# A nanobody against a HicB-like antitoxin

The target was the HicB-like antitoxin of toxin-antitoxin system domain-containing protein from Rhodospirillales.

Target sequence: MNYTYAVVIETDDLGGFSAFFPDLPGCVGAGDSVEACFQDALDALALHLAGMIEDGDSLPAPTPLSDVEVDPDIQVAAILLASVPVTGRTMRVNITMDATLVAAIDGVTSNRSAWLADAALRALRSNR

Starting nanobody, numbered sequentially along the chain: QVQLVESGGGLVQPGGSLRLSCAASGFTIDRYFMYWVRQAPGKGPEWLSHMLPFGRSKKYTDSVKGRFTISRDNAKNTLYLQMNSLKPDDTAVYYCVASDGSLRRPAYWGQGTQVTVSS

The two are predicted to dock like this:
């Protein structure tokens, strides 16, 4: 599942670039260019969100890009949307299903669990 | 060998001030995300403030904004936390933390310095 948050990339006259996420205190990036800093920020975001999910923390609602407020003392190089995939942990689930349907699924896959997980994801995306 | 050593903690009366220092060795602090984190007895760690590696950005949690100031001295390779108008609720062990991207990926932690605010 992809999660998207605004990232602010800043600089000053003394060095390279730093990134912070207004919605995610403690999630930051750095680099010697805007591009490197943004990639570092994407990597940090993925690990930070995965850590929050693993810890059972609720993810904050993202602030819309147009609502991002930046301290006027900050020299902004860019304000961007950072979007990363964060995969959940797998867990064993027990389900009851029509035996005829299970047979039909087994007829088109050798991995029932993977097929069901993919089908569920497609259904969630389509019913939005 | 990388090391962070905090100092400047102690006992202080409410309304008083302390300056914490975090001396770094084995790396330059200007290339790391530097944080102050505190842990009060019986509570989880609380992020207080950070300072980005190349930017001028300083961030503070609401409970310390206006009272605490983070700063660095690159010549001394030292991070500081100036704490003014101290309250009993500020009693905690204060840690200096260096990281390469997230508090959930800390590179180095100091041993901590105790701050006690009581009459």
């Amino acid at each position: 599942m992809n999660y998207t948050y605004a990232v602010v990339i800043e600089t000053d006259d003394l060095g390279g670039f730093s990134a912070f996420f207004p919605d995610l205190p403690g999630c930051v990036g750095a680099g010697d260019s805007v591009e490197a800093c943004f990639q570092d920020a994407l990597d940090a975001l993925a690990l930070h969100l995965a850590g929050m999910i693993e810890d059972g923390d609720s993810l904050p609602a993202p602030t819309p890009l147009s609502d991002v407020e930046v301290d006027p003392d900050i020299q902004v190089a860019a304000i961007l949307l950072a979007s990363v995939p964060v995969t959940g942990r797998t867990m064993r689930v027990n389900i009851t299903m029509d035996a005829t349907l299970v047979a039909a699924i087994d007829g088109v896959t050798s991995n029932r669990s993977a097929w069901l997980a993919d089908a569920a994801l497609r259904a969630l995306r389509s019913n939005r | 060998q990388v090391q962070l050593v905090e100092s400047g903690g102690g006992l202080v009366q409410p309304g008083g001030s302390l300056r914490l220092s975090c001396a770094a060795s084995g790396f330059t602090i200007d290339r790391y995300f530097m944080y102050w984190v505190r842990q009060a007895p019986g509570k989880g760690p609380e992020w207080l403030s950070h300072m980005l590696p190349f930017g001028r950005s300083k961030k503070y949690t609401d409970s310390v904004k206006g009272r605490f100031t983070i700063s660095r001295d690159n010549a001394k390779n030292t991070l500081y936390l100036q704490m003014n108008s101290l309250k009993p609720d500020d009693t905690a062990v204060y840690y200096c933390v260096a990281s390469d991207g997230s508090l959930r990926r800390p590179a180095y932690w100091g041993q901590g310095t105790q701050v006690t605010v009581s009459s």

All structures and binding outcomes here are computer predictions, and none was measured.

## The CDR2 and CDR3 loops

The first variant changed the binder's glycine 55 to tyrosine and leucine 103 to arginine, and the modelled interface deteriorated. In the parent, Gly55 of CDR2 had grazed target Glu10, Asp12 and Ser18, while Leu103 of CDR3 shared a backbone hydrogen bond with target Gly26. The variant could not be placed reliably, leaving either change a possible cause.

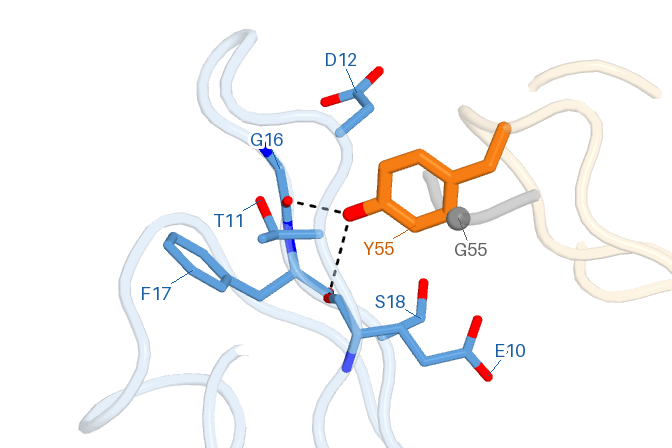
Glycine 55 to tyrosine near target Glu10, Asp12 and Ser18, with the old side chain gray, the new one orange and target residues blue. The close-ups each come from a single predicted structure, whose polar contacts are dashed; the text goes by what most predictions agree on, which may be fewer bonds.

With arginine 56 changed to proline and serine 102 to histidine, the modelled interface deteriorated, and no dependable binding position emerged. Binder Arg56 had made a backbone hydrogen bond to target Glu10, and Ser102 had lain at the fringe of target Gly26. Proline lacks an amide hydrogen and histidine needs more room than serine, so either could have disturbed its loop.

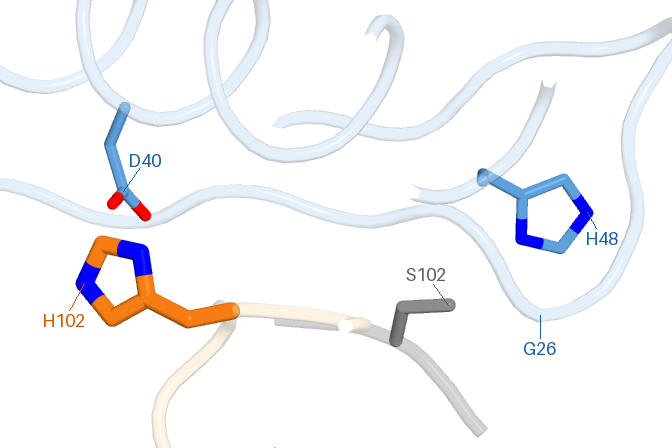
Serine 102 to histidine, laid onto the parent's pose, with target Gly26, Asp40 and His48.

## CDR2 and the target's strands

Changing phenylalanine 54 to glycine and serine 57 to leucine greatly improved the modelled interface, and this variant became the parent. Binder Phe54 had rested on target Gly16 and Phe17 with a backbone hydrogen bond to Ser18, whereas Gly54 kept no lasting contact. Ser57 had hydrogen-bonded to target Glu10, but Leu57 lay against Thr11, Asp12, Phe17 and Ser18. The nanobody shifted, bringing its Trp47 and His50 onto target Phe20 and its Arg56 onto target Leu14. Removing the ring may have let leucine settle on that surface, though the changes were not separated.

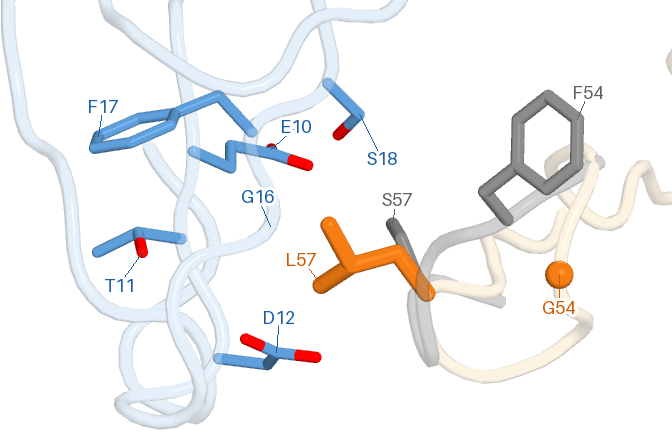
Phenylalanine 54 to glycine and serine 57 to leucine, with the old binder laid onto the new pose near target Glu10, Thr11, Asp12, Phe17 and Ser18.

Next came leucine 52 to serine with aspartate 100 to arginine. The modelled interface improved, and both were carried forward. Binder Leu52 had leaned on target Ser18 and Ala30, while Ser52 hydrogen-bonded to Asp12, whose carboxylate is a natural partner for a hydroxyl. Arg100 only brushed target Val28 and Asp40, where Asp100 had held no stable contact, but its positive charge may have suited this acidic target. Binder Phe33 gained target Ser18, and the recently added contacts with target Phe20 and Leu14 disappeared.

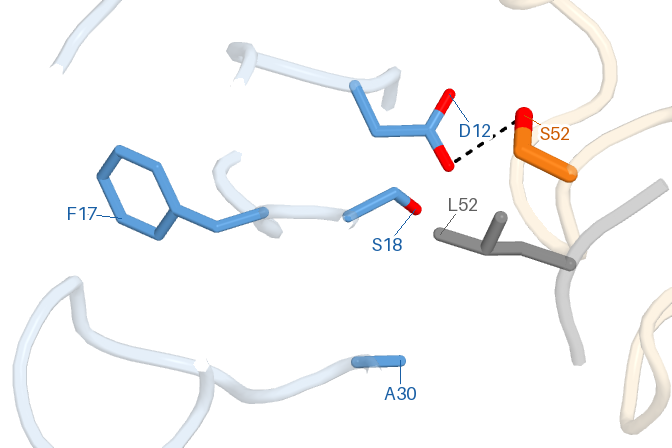
Leucine 52 to serine beside target Asp12, Phe17, Ser18 and Ala30.

## CDR3 and the helix around His48

Serine 102 to threonine together with arginine 104 to glutamine made the modelled interface deteriorate sharply. In the parent, binder Ser102 now hydrogen-bonded to target His48, and Arg104 lay across His48 and Met52, forming salt bridges with Asp55 and Asp57. The variant found no convincing placement. Neutral glutamine cannot form salt bridges, although threonine's extra methyl group may also have interfered.

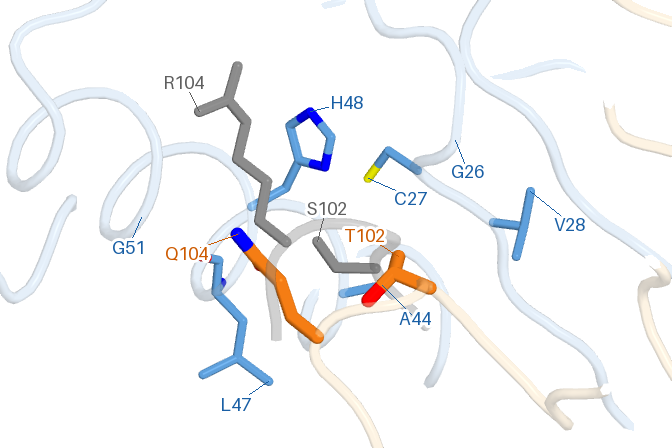
Arginine 104 to glutamine and serine 102 to threonine near target Gly26, Ala44, Leu47, His48 and Gly51.

When proline 53 was changed to alanine and serine 102 to isoleucine, the modelled interface deteriorated severely. Binder Pro53 had only skimmed target Asp12 and Ser18, but its ring may have shaped CDR2. Isoleucine offered no hydroxyl to replace the bond from Ser102 to target His48. The variant's position was too uncertain to distinguish these explanations.

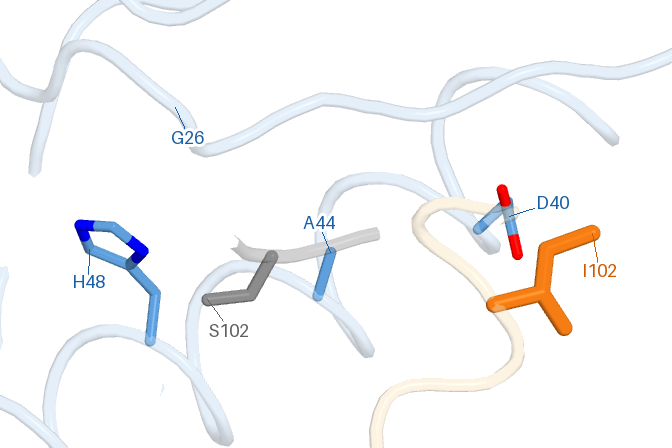
Serine 102 to isoleucine, laid onto the parent's pose, near target Gly26, Ala44 and His48.

## CDR1 and the CDR2 turn

A variant combining phenylalanine 33 to serine with glycine 55 to asparagine showed a large deterioration of the modelled interface. The binder's Phe33, in CDR1, had covered target Ser18, Val28, Gly29 and Ala30, a strand surface of small residues suited to a flat ring. Serine could hardly fill that space, and asparagine added bulk where Gly55 had just reached target Asp12. No trustworthy complex resulted.

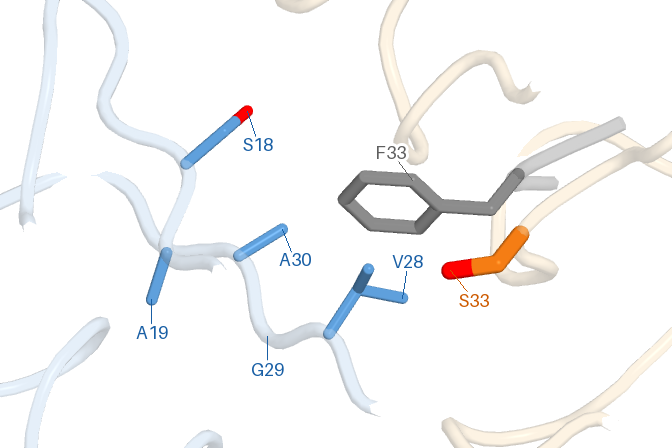
Phenylalanine 33 to serine over target Ser18, Val28, Gly29 and Ala30.

Glycine 55 to tyrosine was then paired with leucine 57 to serine, and the modelled interface deteriorated markedly. Binder Tyr55 found no lasting partner despite its size. Ser57 hydrogen-bonded to target Glu10 but gave up leucine's packing against Glu10 and Asp12. In CDR3, Arg105 lost its hydrogen bond to the backbone of target Gly51, suggesting that the disturbance reached beyond CDR2.

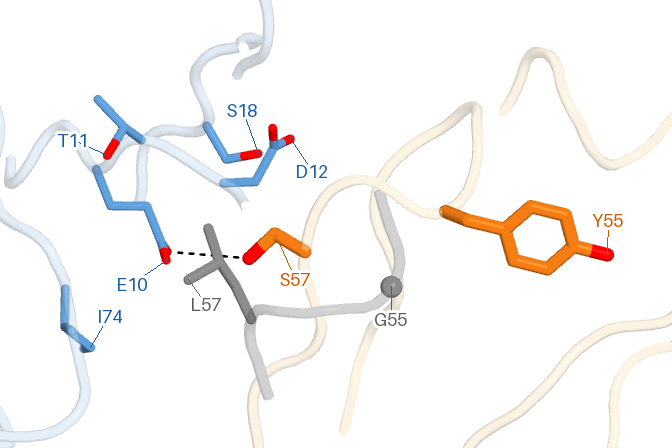
Leucine 57 to serine and glycine 55 to tyrosine near target Glu10, Asp12, Ser18 and Ile74.

## Along CDR3

Changing glycine 55 to glutamate and arginine 105 to histidine caused the modelled interface to deteriorate substantially. Binder Arg105 had bonded to the backbone of target Gly51 and formed salt bridges with Glu54 and Asp55. The shorter, mostly neutral histidine touched target Leu47 and bonded to its backbone instead. Glu55 in the binder made no steady contact and might have been repelled by target Asp12. Binder Lys65 gained a salt bridge to target Asp71, but Lys59 lost its own to target Glu10.

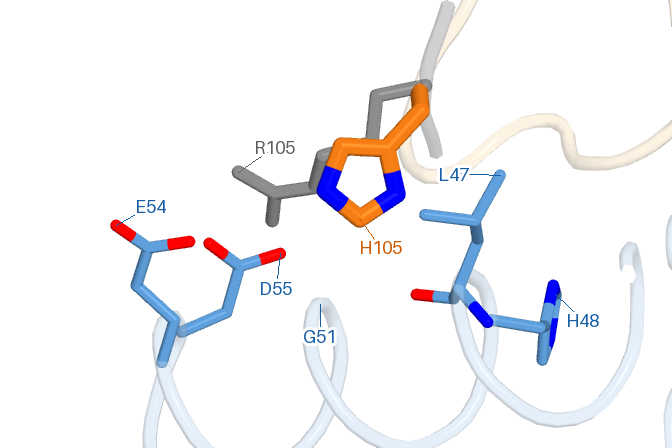
Arginine 105 to histidine beside target Leu47, Gly51, Glu54 and Asp55.

With serine 52 changed to lysine and leucine 103 to glutamine, the modelled interface deteriorated heavily, and the nanobody had no well-defined position. Binder Ser52 had bonded to target Asp12, and lysine may have been too long for that spot despite its complementary charge. Glutamine could in principle have kept Leu103's backbone bond to target Gly26, but would have made the packing there more polar.

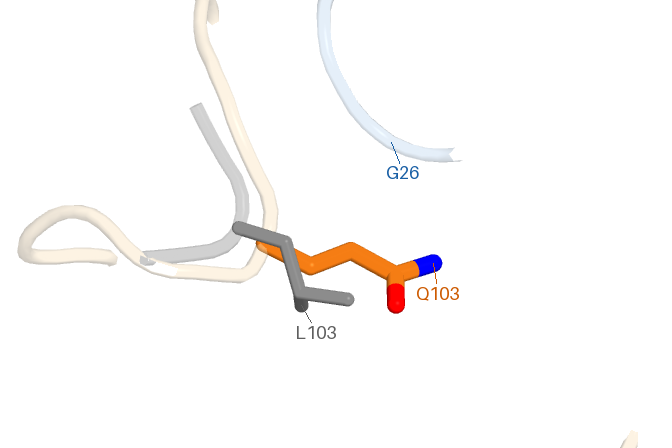
Leucine 103 to glutamine next to target Gly26.

The single change of proline 106 to glycine improved the modelled interface and was kept in the parent. Binder Pro106 had only glanced off target Leu47, and glycine made no persistent contact, so the benefit was probably indirect. A freer backbone may have helped neighbouring Arg105, which now rested on Leu47. Binder Arg56 also gained a backbone hydrogen bond to target Asp12, while His50 left target Val28.

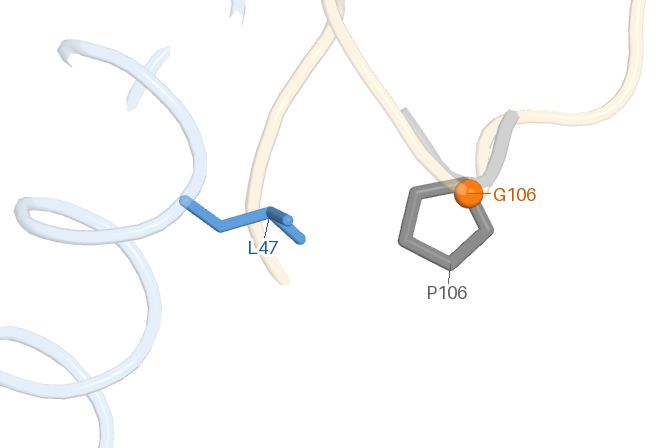
Proline 106 to glycine near target Leu47.

## Around the target's Asp12 and His48

The modelled interface deteriorated when arginine 56 became lysine and serine 102 became asparagine. Binder Lys56 preserved arginine's backbone bond to target Asp12 and its packing on Asp12 and Asp13. Asn102 still touched target His48 but no longer hydrogen-bonded to it, and neighbouring Leu103 lost its backbone bond to target Gly26. These losses made position 102 the likelier cause, without proving it.

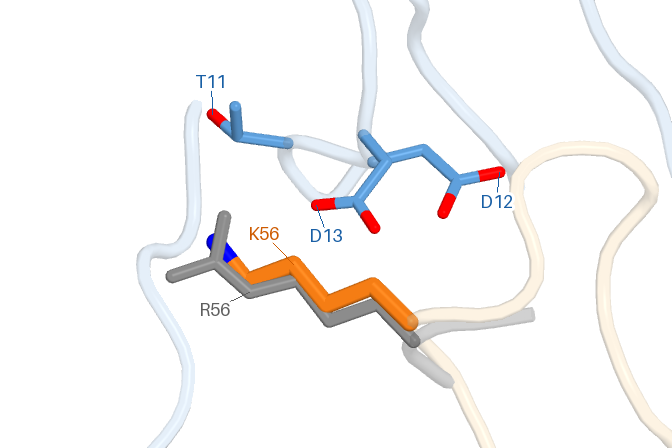
Arginine 56 to lysine beside target Thr11, Asp12 and Asp13.

Glycine 54 to alanine, made alone, caused a steep deterioration of the modelled interface. The parent's Gly54 had a backbone hydrogen bond to target Asp12. Alanine lost it, and binder Ser52 and Arg56 lost their bonds to Asp12 too. New contacts with target Thr11, Leu14 and Asp71 did not compensate. The turn apparently needed glycine's small size or its unusual backbone freedom to fit around the aspartate.

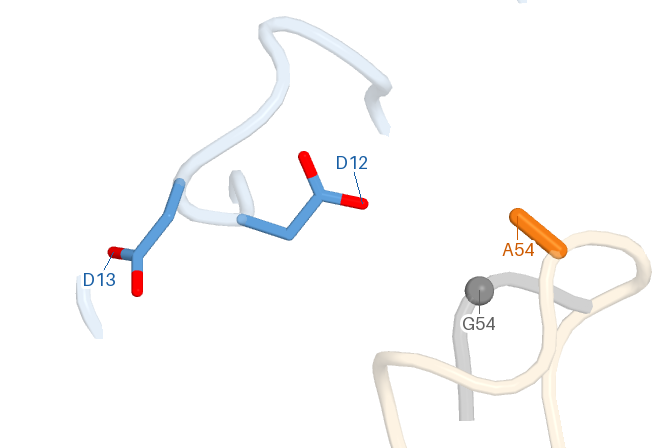
Glycine 54 to alanine near target Asp12 and Asp13.

After serine 52 to asparagine and glycine 55 to lysine, the modelled interface deteriorated greatly. Binder Lys55 lay against target Asp12 and Leu14, but Asn52 only grazed Asp12 and Ser18, forfeiting serine's hydrogen bond. The backbone bonds from binder Gly54 and Arg56 to Asp12 also vanished. The larger side chains seemed to have cost the turn its precise fit.

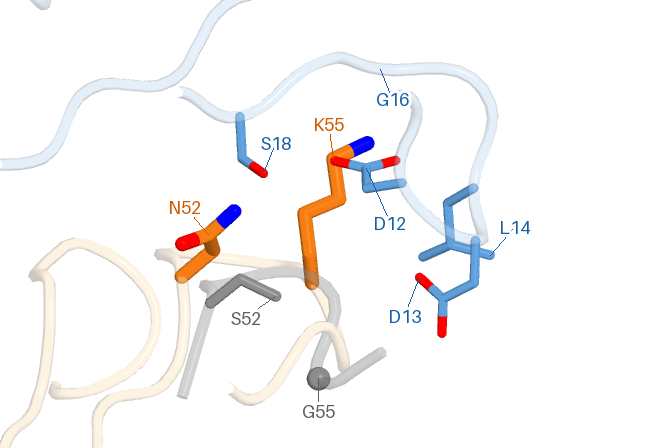
Serine 52 to asparagine and glycine 55 to lysine near target Asp12, Asp13, Leu14 and Ser18.

Changing leucine 57 to phenylalanine left the modelled interface essentially unchanged, and the parent was retained. Binder Leu57 had contacted target Glu10, Asp12 and Ile74. The ring left Ile74 and spread onto Thr11, Gly16, Phe17 and Ser18. Binder Arg56 gained a salt bridge to target Asp12, but Ser52 and Gly54 lost their hydrogen bonds to it, so gains and losses may have cancelled.

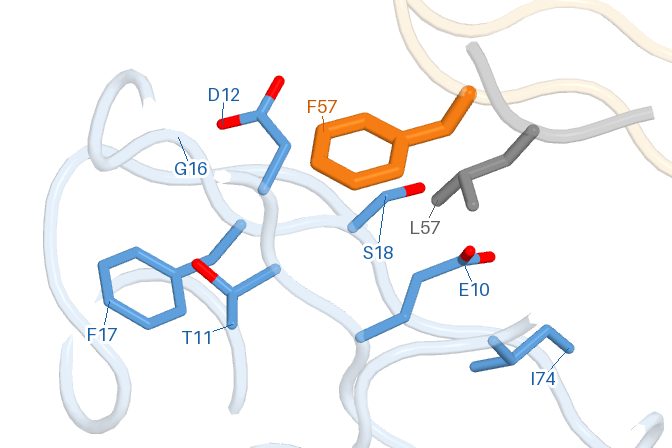
Leucine 57 to phenylalanine among target Glu10, Asp12, Phe17, Ser18 and Ile74.

Serine 102 to phenylalanine with leucine 103 to glycine made the modelled interface deteriorate drastically, leaving no credible binding position. Phenylalanine could not reproduce the hydrogen bond from binder Ser102 to target His48. Glycine removed the side chain that had lain by target Gly26, and may have loosened the backbone that bonded to it.

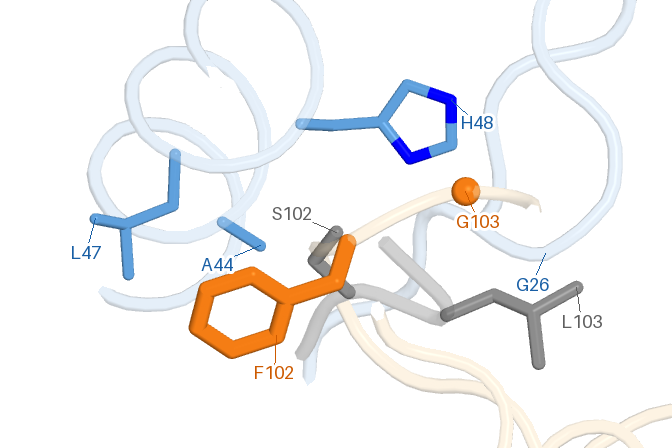
Serine 102 to phenylalanine and leucine 103 to glycine near target Gly26, Leu47 and His48.

## The whole interface

The best design carried Ser52, Gly54, Leu57, Arg100 and Gly106. Its modelled interface was confidently predicted and greatly improved over the start.

Final nanobody: QVQLVESGGGLVQPGGSLRLSCAASGFTIDRYFMYWVRQAPGKGPEWLSHMSPGGRLKKYTDSVKGRFTISRDNAKNTLYLQMNSLKPDDTAVYYCVASRGSLRRGAYWGQGTQVTVSS

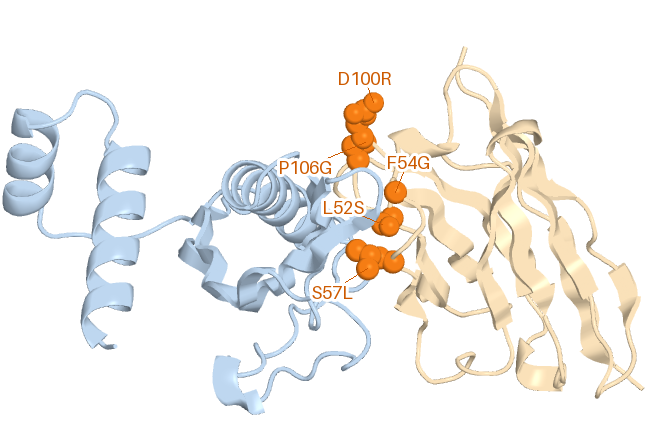
The final complex, with the target pale blue, the binder pale orange and side chains that differ from the start as orange spheres.

The predictions favored a compact CDR2 turn around target Asp12, held by binder Ser52 and the backbones of Gly54 and Arg56. The clearest evidence was for glycine at 54, where even alanine was costly. Position 57 accepted either leucine or phenylalanine. Nearby, binder Phe33 covered the target strand at Val28 to Ala30, and Lys59 paired with target Glu10.

In CDR3, the predictions favored a small hydroxyl at 102 facing target His48, and long, positive side chains at 104 and 105 reaching target Glu54, Asp55 and Asp57. Glycine was preferred to proline at 106. The backbones of binder Gly101 and Leu103 bonded to target Val28 and Gly26 respectively, with binder Tyr35 also bonding to Gly26.

The changes to avoid, by these predictions, were enlarging Ser52, Gly54, Gly55 or Ser102, replacing Phe33 or Leu103, and removing the charge at 104 or 105. Except at position 54, these warnings came from paired changes and were less certain for any one residue.